# Fitting a minibinder to a helical surface of ribonuclease 3

The site considered here, on ribonuclease 3 from Gehongia tenuis, posed a problem of mixed chemistry. Its helices presented aliphatic and aromatic side chains alongside charged ones. A binder for such a surface has to cover the oily groups without crowding them, while leaving polar groups either a hydrogen-bonding partner or access to water.

Target sequence, possibly a single domain of the protein: MEALQKRIAYRFRDPVLLRKALTHTTYAHEVSGCAHNQRLEFLGDAVLQLTVSHRLFLLYRNANEGELSKMRAFVVSEPSLAAAAKRISLGSYLRLGRGEEKCGGREKPSVLADGYEAVIGAIYLDGGFEAARDYVYRELDDEIQRAPEMKCAMDFKTRLQEKLQEQGRKVCYRLIGDEGPEHDKVFTVTAVVDGQDMASGKGRSKKCAEQNAAKAALEILNQPKKV

Starting binder, 84 residues long: SLLEKFFELLEKAQKSDDPKEQVELLNEAAEVFLAMSEEEKEEAMKRGLSMLMGMFLKAMEKGDEAGKEVQKAIHKLIRVMFLN

Backbone model:
């Protein structure tokens, strides 16, 4: 409990809230009268949506509503929240039921993301909006700064996969290299369609590079041939 | 029903341009919430939270002292809703 508060850089006035946030439903089912974290998770999701929306709105003044919505979807995605949870070793502090423990629940992205939201909800109830906002801004700053690059992250890969499935074809992605200093690397990825390189893309993350490769591949597939 | 009254109060607060009226309506909504059954409370939480967050965002965007009072009232109501 004290170690986790140091990792999150927030000290609870009511430590019962933190304990509740760490309590998965499977544990509460095994321990009579034990409160679980689902209501805190629900609240934490709302707080997270609000704080991230507000931050993106202030930072990216030229982005339209659709672009802001896509940026927010990236920042608050399950992979983003699971990664944030791992940075604070949240899995080791969760109280899980025996079945969930045996199934590797401490490392499941869904369990980690839900627990992370529950912690945010607990910070909000304990310390108010500013405490929760400050926590979210600090812990998700990297994702927020990368959001403009990542806003289309799911769209191009999904669209390419869907278009290729209509043709009975498959795509995979191959990392071909990275460049630059450790804190500012640029990755290059190739979209490989039916074993043949189709297009390449670059990005500050492997996933962003994959999206740009998918975008380039869609542009090739959408080019009119001699009609 | 108390659930219907709760949402009427929230809708009035959402439409109001007067921060003092918004605070009064939000405080009344808290009183109504406390009188609800557990089933009504659950439904109020599920449907009401997004409305409250929307109002919170609008109050933040105004950035004045009156907007901060609305923010505090919304936070107080959310605490009532989640700290049975």
């Amino acid at each position: 409990m004290e170690a986790l508060q140091k990792r999150i850089a927030y000290r609870f006035r009511d430590p019962v809230l933190l304990r509740k946030a760490l309590t998965h439903t499977t544990y509460a089912h095994e321990v009579s009268g034990c409160a679980h974290n689902q209501r805190l998770e629900f609240l934490g999701d709302a707080v997270l949506q609000l704080t991230v929306s507000h931050r993106l709105f202030l930072l990216y003044r030229n982005a339209n509503e659709g672009e802001l919505s896509k940026m927010r979807a990236f920042v608050v995605s399950e992979p983003s929240l699971a990664a944030a949870a791992k940075r604070i070793s949240l899995g080791s502090y969760l109280r899980l039921g025996r079945g969930e423990e045996k199934c590797g629940g401490r490392e499941k992205p869904s369990v980690l993301a839900d627990g992370y939201e529950a912690v945010i909800g607990a910070i909000y109830l304990d310390g108010g909006f500013e405490a929760a906002r400050d926590y979210v801004y600090r812990e998700l700053d990297d994702e927020i700064q990368r959001a403009p690059e990542m806003k289309c992250a799911m769209d191009f890969k999904t669209r390419l996969q869907e278009k290729l499935q209509e043709q009975g074809r498959k795509v995979c992605y191959r990392l071909i290299g990275d460049e630059g200093p450790e804190h500012d690397k640029v990755f290059t990825v190739t979209a490989v369609v039916d074993g043949q390189d189709m297009a390449s893309g670059k990005g500050r993350s492997k996933k962003c590079a994959e999206q740009n490769a998918a975008k380039a591949a869609l542009e090739i597939l959408n080019q009119p041939k001699k009609v | 029903s108390l659930l219907e009254k709760f949402f009427e109060l929230l809708e009035k607060a959402q439409k109001s341009d007067d921060p003092k009226e918004q605070v009064e309506l939000l405080n009344e909504a808290a009183e109504v919430f406390l009188a609800m059954s557990e089933e009504e409370k659950e439904e109020a939480m599920k449907r009401g939270l997004s409305m409250l967050m929307g109002m919170f965002l609008k109050a933040m965007e105004k950035g004045d002292e009156a907007g901060k009072e609305v923010q505090k009232a919304i936070h107080k109501l959310i605490r009532v809703m989640f700290l049975n």

All structures were computed, and the effect of each change on binding was likewise calculated rather than measured. Each variant was made from the working design, the best sequence up to that point, and compared with it. All swaps were in the binder.

## Isoleucine in place of Met45

Isoleucine in place of Met45, in the binder's third helix, gave a predicted gain. The methionine had rested against target Arg39, whereas the isoleucine met target Phe42. A branched hydrocarbon probably found a better partner in the aromatic ring than the flexible methionine had in the arginine. Ile45 entered the working design.

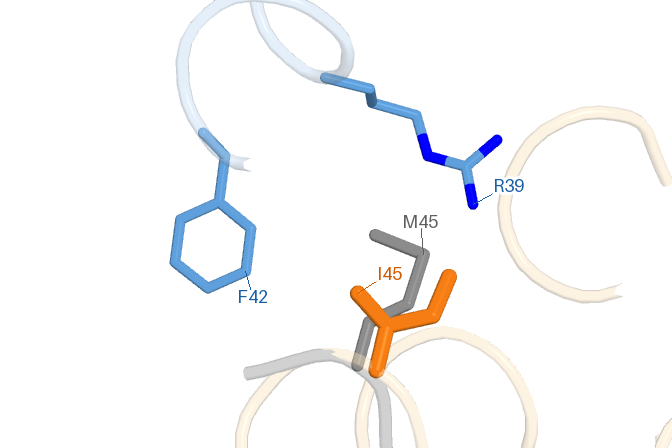
Isoleucine (orange) in place of Met45 (gray), with target Arg39 and Phe42 in blue. These views use one predicted model apiece and draw its polar contacts as dashes; some don't hold up in repeat predictions, and the text doesn't count them.

## Phenylalanine in place of Met81, tyrosine in place of Phe82, isoleucine in place of Leu83

Phenylalanine in place of Met81, tyrosine in place of Phe82 and isoleucine in place of Leu83, where the fourth helix ran into a loop, brought a large predicted loss. The backbone of Met81 had hydrogen-bonded to target Arg39, Phe82 had nestled among target Arg39, Phe42, Leu43 and Leu125, and Leu83 had only grazed the surface.

The variant could not be placed reliably on the target and was discarded. A tyrosine hydroxyl may have been unwelcome among mostly nonpolar neighbors, but no single swap could be blamed.

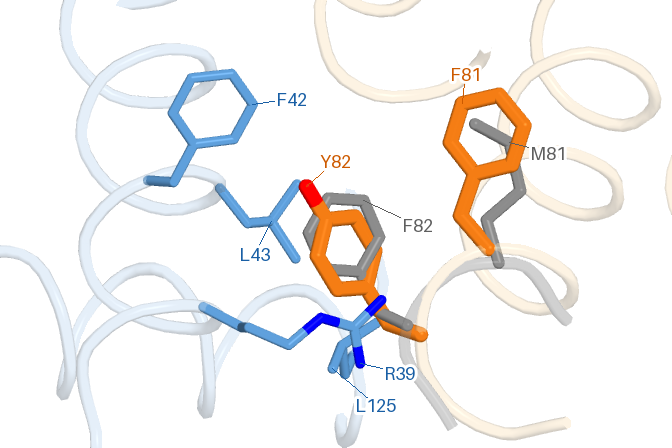
Tyrosine in place of Phe82 and phenylalanine in place of Met81, with target Arg39, Phe42, Leu43 and Leu125.

## Alanine in place of Phe56

Alanine in place of Phe56, in the third helix, produced a predicted gain. The ring had touched target Leu50 and Phe129, while the methyl group reached only Phe129. Nearby, binder Met53 traded target Ala46 for Tyr124, binder Leu57 picked up target Phe129, and binder Met60 traded target His54 for Glu130. Removing the bulky ring seemingly let the helix settle differently. Ala56 was kept.

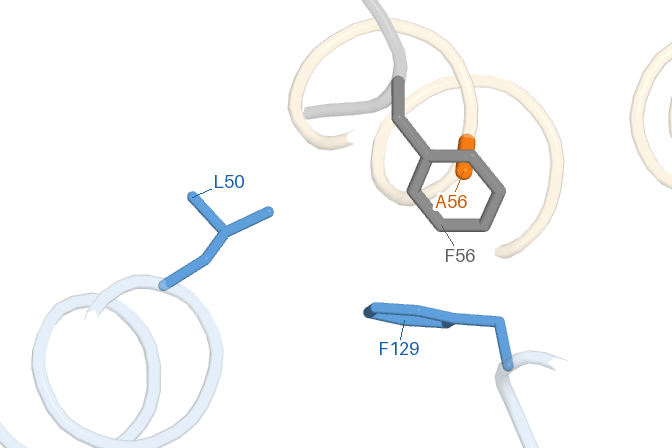
Alanine in place of Phe56, beside target Leu50 and Phe129.

## Glutamine in place of Leu49, proline in place of Glu61, arginine in place of Leu83

With glutamine in place of Leu49, proline in place of Glu61 and arginine in place of Leu83, there was a large predicted loss. On the third helix, Leu49 had covered target Phe42, Leu43 and Ala46, and Glu61 had hydrogen-bonded to target His54. In the loop, Leu83 had by now settled against target Leu125.

No trustworthy bound arrangement emerged, and the swaps were dropped. Polar groups on oily surfaces could have been responsible, as could proline, which lacks the amide hydrogen that a helix needs.

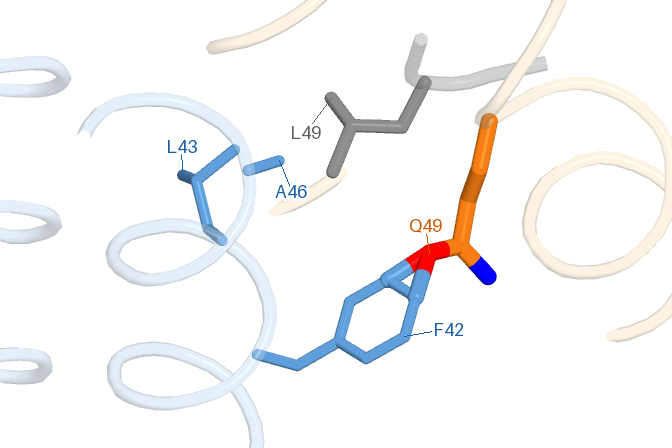
Glutamine in place of Leu49, with target Phe42, Leu43 and Ala46.

## Valine in place of Met60, glutamate in place of Gln71, valine in place of Ile78

Valine in place of Met60, glutamate in place of Gln71 and valine in place of Ile78 together yielded a predicted gain. On the third helix, Val60 retained target Phe129 and Glu130 but fell short of Arg133. On the fourth, Gln71 had merely brushed the target, whereas Glu71 lay against target Phe129 and hydrogen-bonded to its backbone. Val78 touched target Leu43 and Tyr124, as isoleucine had, while binder Met53 lost target Val47 and Leu50.

A carboxylate is a good acceptor for a backbone amide, so the new bond was a plausible contributor, although this variant did not isolate it. All three swaps were carried forward.

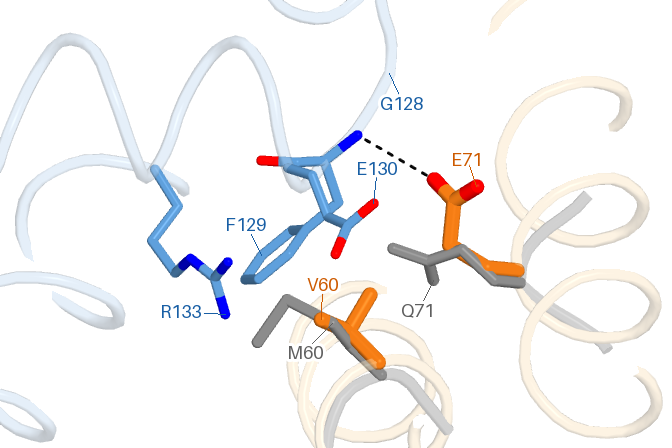
Valine in place of Met60 and glutamate in place of Gln71, near target Gly128, Phe129, Glu130 and Arg133.

## Isoleucine in place of Leu57

Isoleucine in place of Leu57, in the third helix, led to a predicted loss. Both isomers touched target Leu50, His54 and Phe129, so the contacts did not explain the difference. Branching closer to the backbone may have suited the helix or the available space less well. Leu57 stayed.

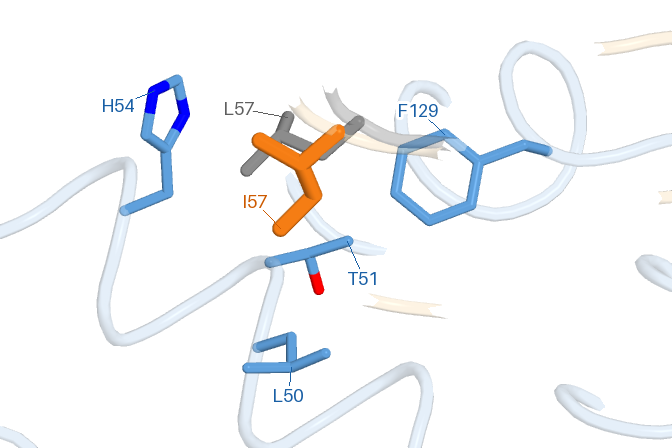
Isoleucine in place of Leu57, among target Leu50, Thr51, His54 and Phe129.

## Glutamine in place of Glu42, valine in place of Leu49, leucine in place of Met53, glutamate in place of Gly54

This variant put glutamine in place of Glu42, valine in place of Leu49, leucine in place of Met53 and glutamate in place of Gly54, all in the third helix, for a predicted gain. Position 42 had no lasting contact before or after. Val49 kept target Phe42 but gave up Leu43 and Ala46. Leu53 reached target Ala46 and Val47 as well as Tyr124, the methionine's partner, and Glu54 leaned on target Leu50, which glycine had scarcely reached.

Packing was perhaps better distributed over this nonpolar stretch, but the credit belonged to the group. All four swaps joined the working design.

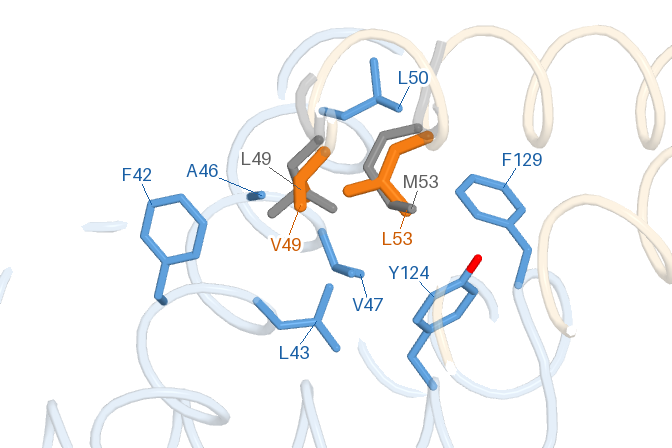
Leucine in place of Met53 and valine in place of Leu49, with target residues including Phe42, Leu43, Ala46, Val47 and Tyr124.

## Isoleucine in place of Glu54

Isoleucine in place of Glu54 left predicted binding essentially unchanged. Either side chain extended from the third helix to target Leu50. The methylene groups of glutamate apparently supplied as much nonpolar surface as this contact could use, and Glu54 was retained.

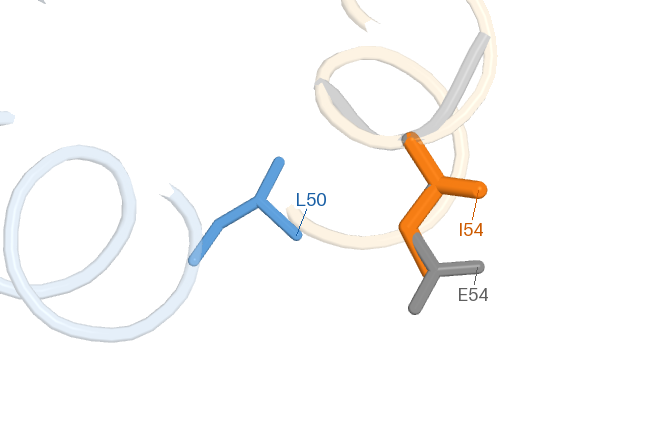
Isoleucine in place of Glu54, next to target Leu50.

## Tryptophan in place of Phe82

Tryptophan in place of Phe82, in the fourth helix, was predicted to be neutral. The larger residue kept target Arg39, Phe42, Leu43 and Leu125 as neighbors and added backbone-mediated hydrogen bonding with Arg39. Elsewhere, binder Val49 gained target Ala46 and binder Leu83 lost target Leu125. These changes may have offset one another, and the working design kept Phe82.

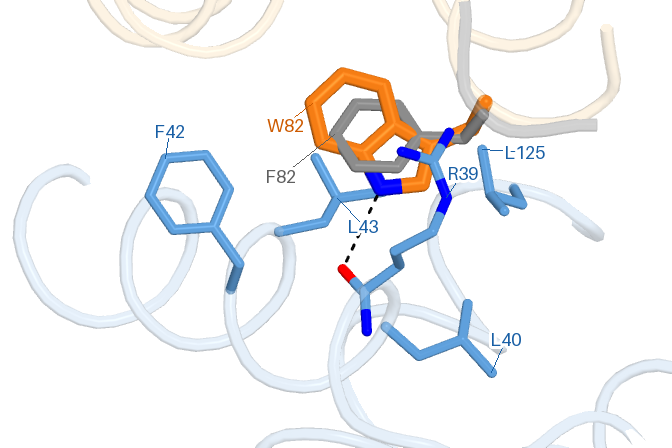
Tryptophan in place of Phe82, with target Arg39, Leu40, Phe42, Leu43 and Leu125.

## Isoleucine in place of Val78

Isoleucine in place of Val78, a return to the original fourth-helix residue, gave neither a predicted gain nor a loss. Both touched target Leu43 and Tyr124, so the extra carbon seemed dispensable. This suggested that the earlier gain involving Val78 owed more to Val60, Glu71 or both. Val78 remained.

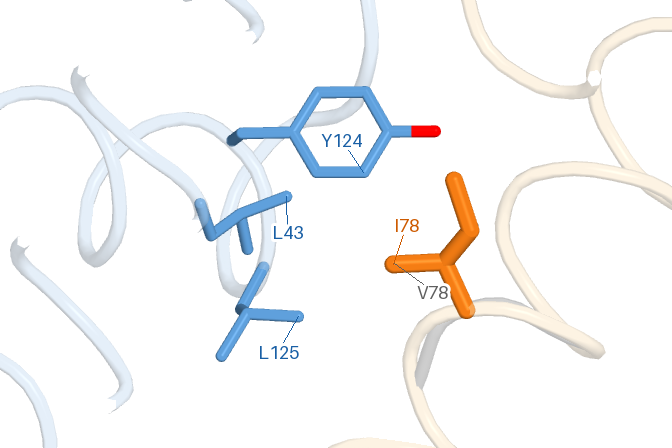
Isoleucine in place of Val78, beside target Leu43, Tyr124 and Leu125.

## Methionine in place of Leu53, Val60 and Glu71, tyrosine in place of His75

Methionine in place of each of Leu53, Val60 and Glu71, with tyrosine in place of His75, caused a large predicted loss. On the third helix, Met53 held target Ala46 but lost Val47 and Tyr124, and Met60 shifted from target Glu130 toward Leu50 and His54. Binder Glu54 parted from target Leu50, and binder Ala56 and Leu57 from target Phe129.

On the fourth helix, Met71 still touched target Phe129 but made no bond to its backbone. His75 had hydrogen-bonded to the backbones of target Tyr124 and Leu125, whereas Tyr75 bonded only to the latter. Poorer packing and missing bonds could both have mattered. None of the swaps was kept.

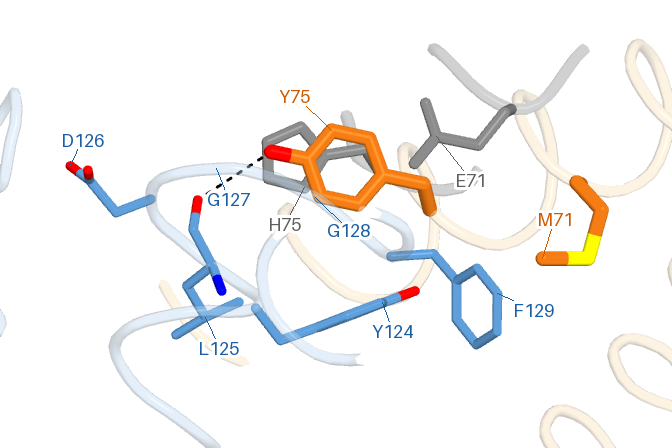
Tyrosine in place of His75 and methionine in place of Glu71, along target Tyr124 to Phe129.

## Methionine in place of Glu71

Methionine in place of Glu71, made alone, resulted in a large predicted loss. This fourth-helix position gave up both its packing against target Phe129 and its hydrogen bond to that backbone, touching target Glu130 instead. A thioether is a poor substitute for a carboxylate as an acceptor, so the bond was probably an important anchor. The swap might also have accounted for much of the preceding loss, though that did not clear its companions. Glu71 stayed.

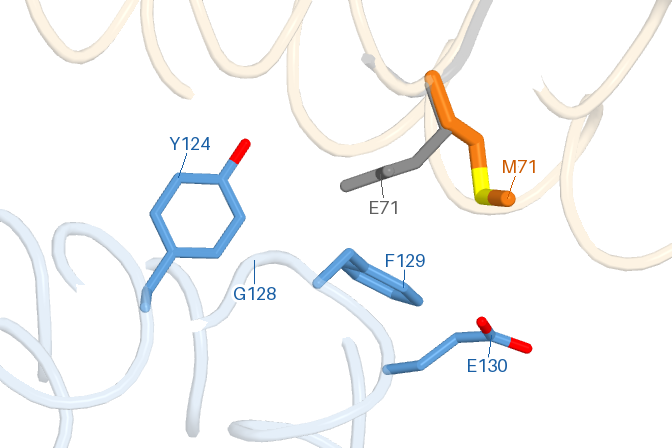
Methionine in place of Glu71, with target Tyr124, Gly128, Phe129 and Glu130.

## Alanine in place of Glu61

With alanine in place of Glu61, in the third helix, predicted binding held steady. Glutamate had touched and hydrogen-bonded to target His54, while alanine made no persistent contact. The bond apparently added little, perhaps because water could satisfy both partners equally well. The swap was not adopted.

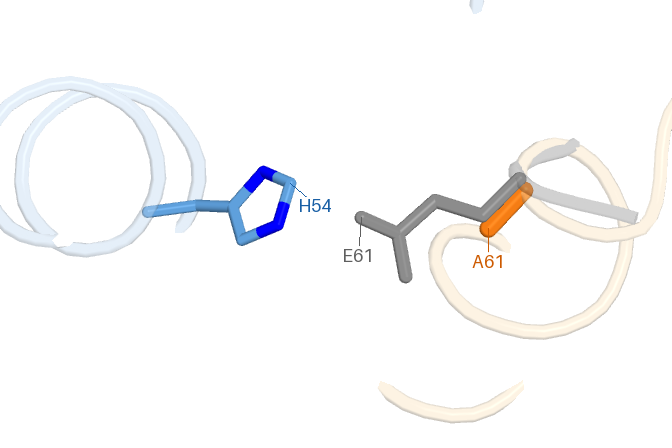
Alanine in place of Glu61, with target His54.

## Arginine in place of Gln42

Arginine in place of Gln42 made no appreciable difference to predicted binding. Neither residue engaged the target consistently from this part of the third helix, so the added positive charge probably had little to act on. Gln42 was retained.

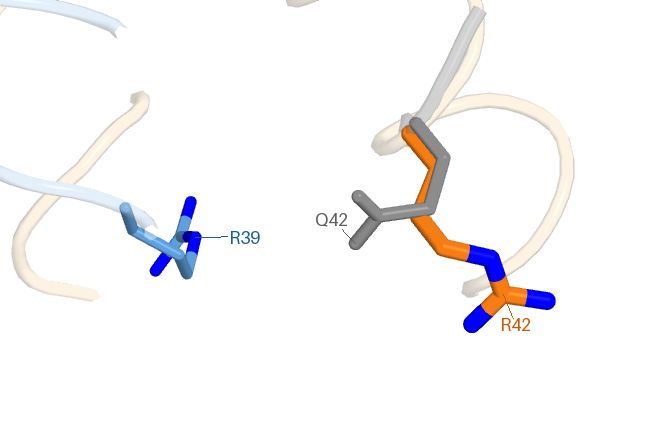
Arginine in place of Gln42, with target Arg39.

## Arginine in place of Lys46

For arginine in place of Lys46, also in the third helix, the prediction was about level. Both side chains only skimmed target Phe42, and the swap conserved the charge at what seemed a peripheral position. The working design kept Lys46.

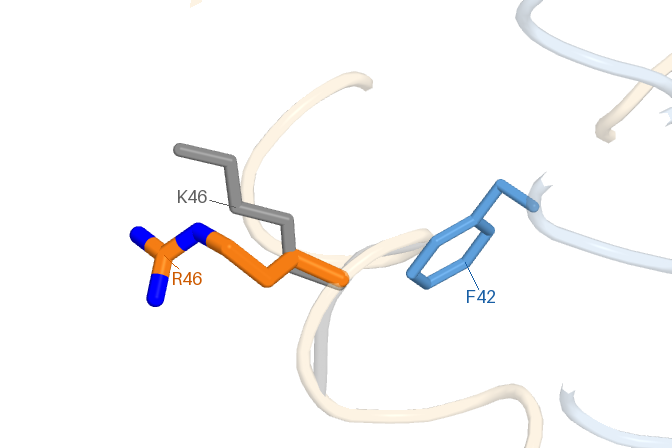
Arginine in place of Lys46, near target Phe42.

## The final design and what the target wanted

The best design overall carried Gln42, Ile45, Val49, Leu53, Glu54, Ala56, Val60, Glu71 and Val78. It showed a large predicted gain over the starting binder, and its interface was modelled with confidence.

Final sequence: SLLEKFFELLEKAQKSDDPKEQVELLNEAAEVFLAMSEEEKQEAIKRGVSMLLEMALKAVEKGDEAGKEVEKAIHKLVRVMFLN

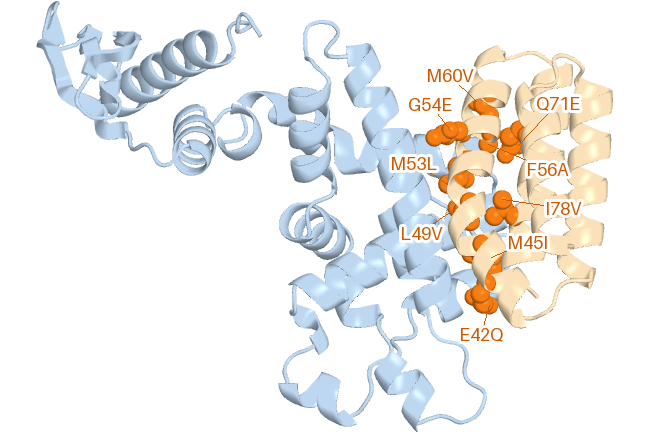
The whole final complex, with the target pale blue, the binder pale orange and side chains that differ from the start as orange spheres.

The predictions favored compact nonpolar side chains along the binder's third helix: Ile45 and Val49 against target Phe42, Leu53 against target Ala46, Val47 and Tyr124, and Ala56, Leu57 and Val60 around target Phe129. Single swaps supported isoleucine over methionine at 45, alanine over phenylalanine at 56 and leucine over isoleucine at 57. The other choices were favored only as parts of groups.

On the fourth helix, the clearest preference was at 71, for an acceptor such as glutamate that could reach the backbone of target Phe129. Binder His75 and Arg79 also bonded to target backbone, although neither was varied alone. Valine or isoleucine served at 78, and phenylalanine or tryptophan at 82. Binder positions 42, 46, 54 and 61 tolerated the individual swaps tried.

The predictions argued against a bulky ring at 56, isoleucine at 57 and especially methionine at 71. Less certainly, because the evidence came from combined swaps, they also discouraged proline within the third helix and new polar groups at binder positions 49, 82 and 83, which faced largely nonpolar target surface.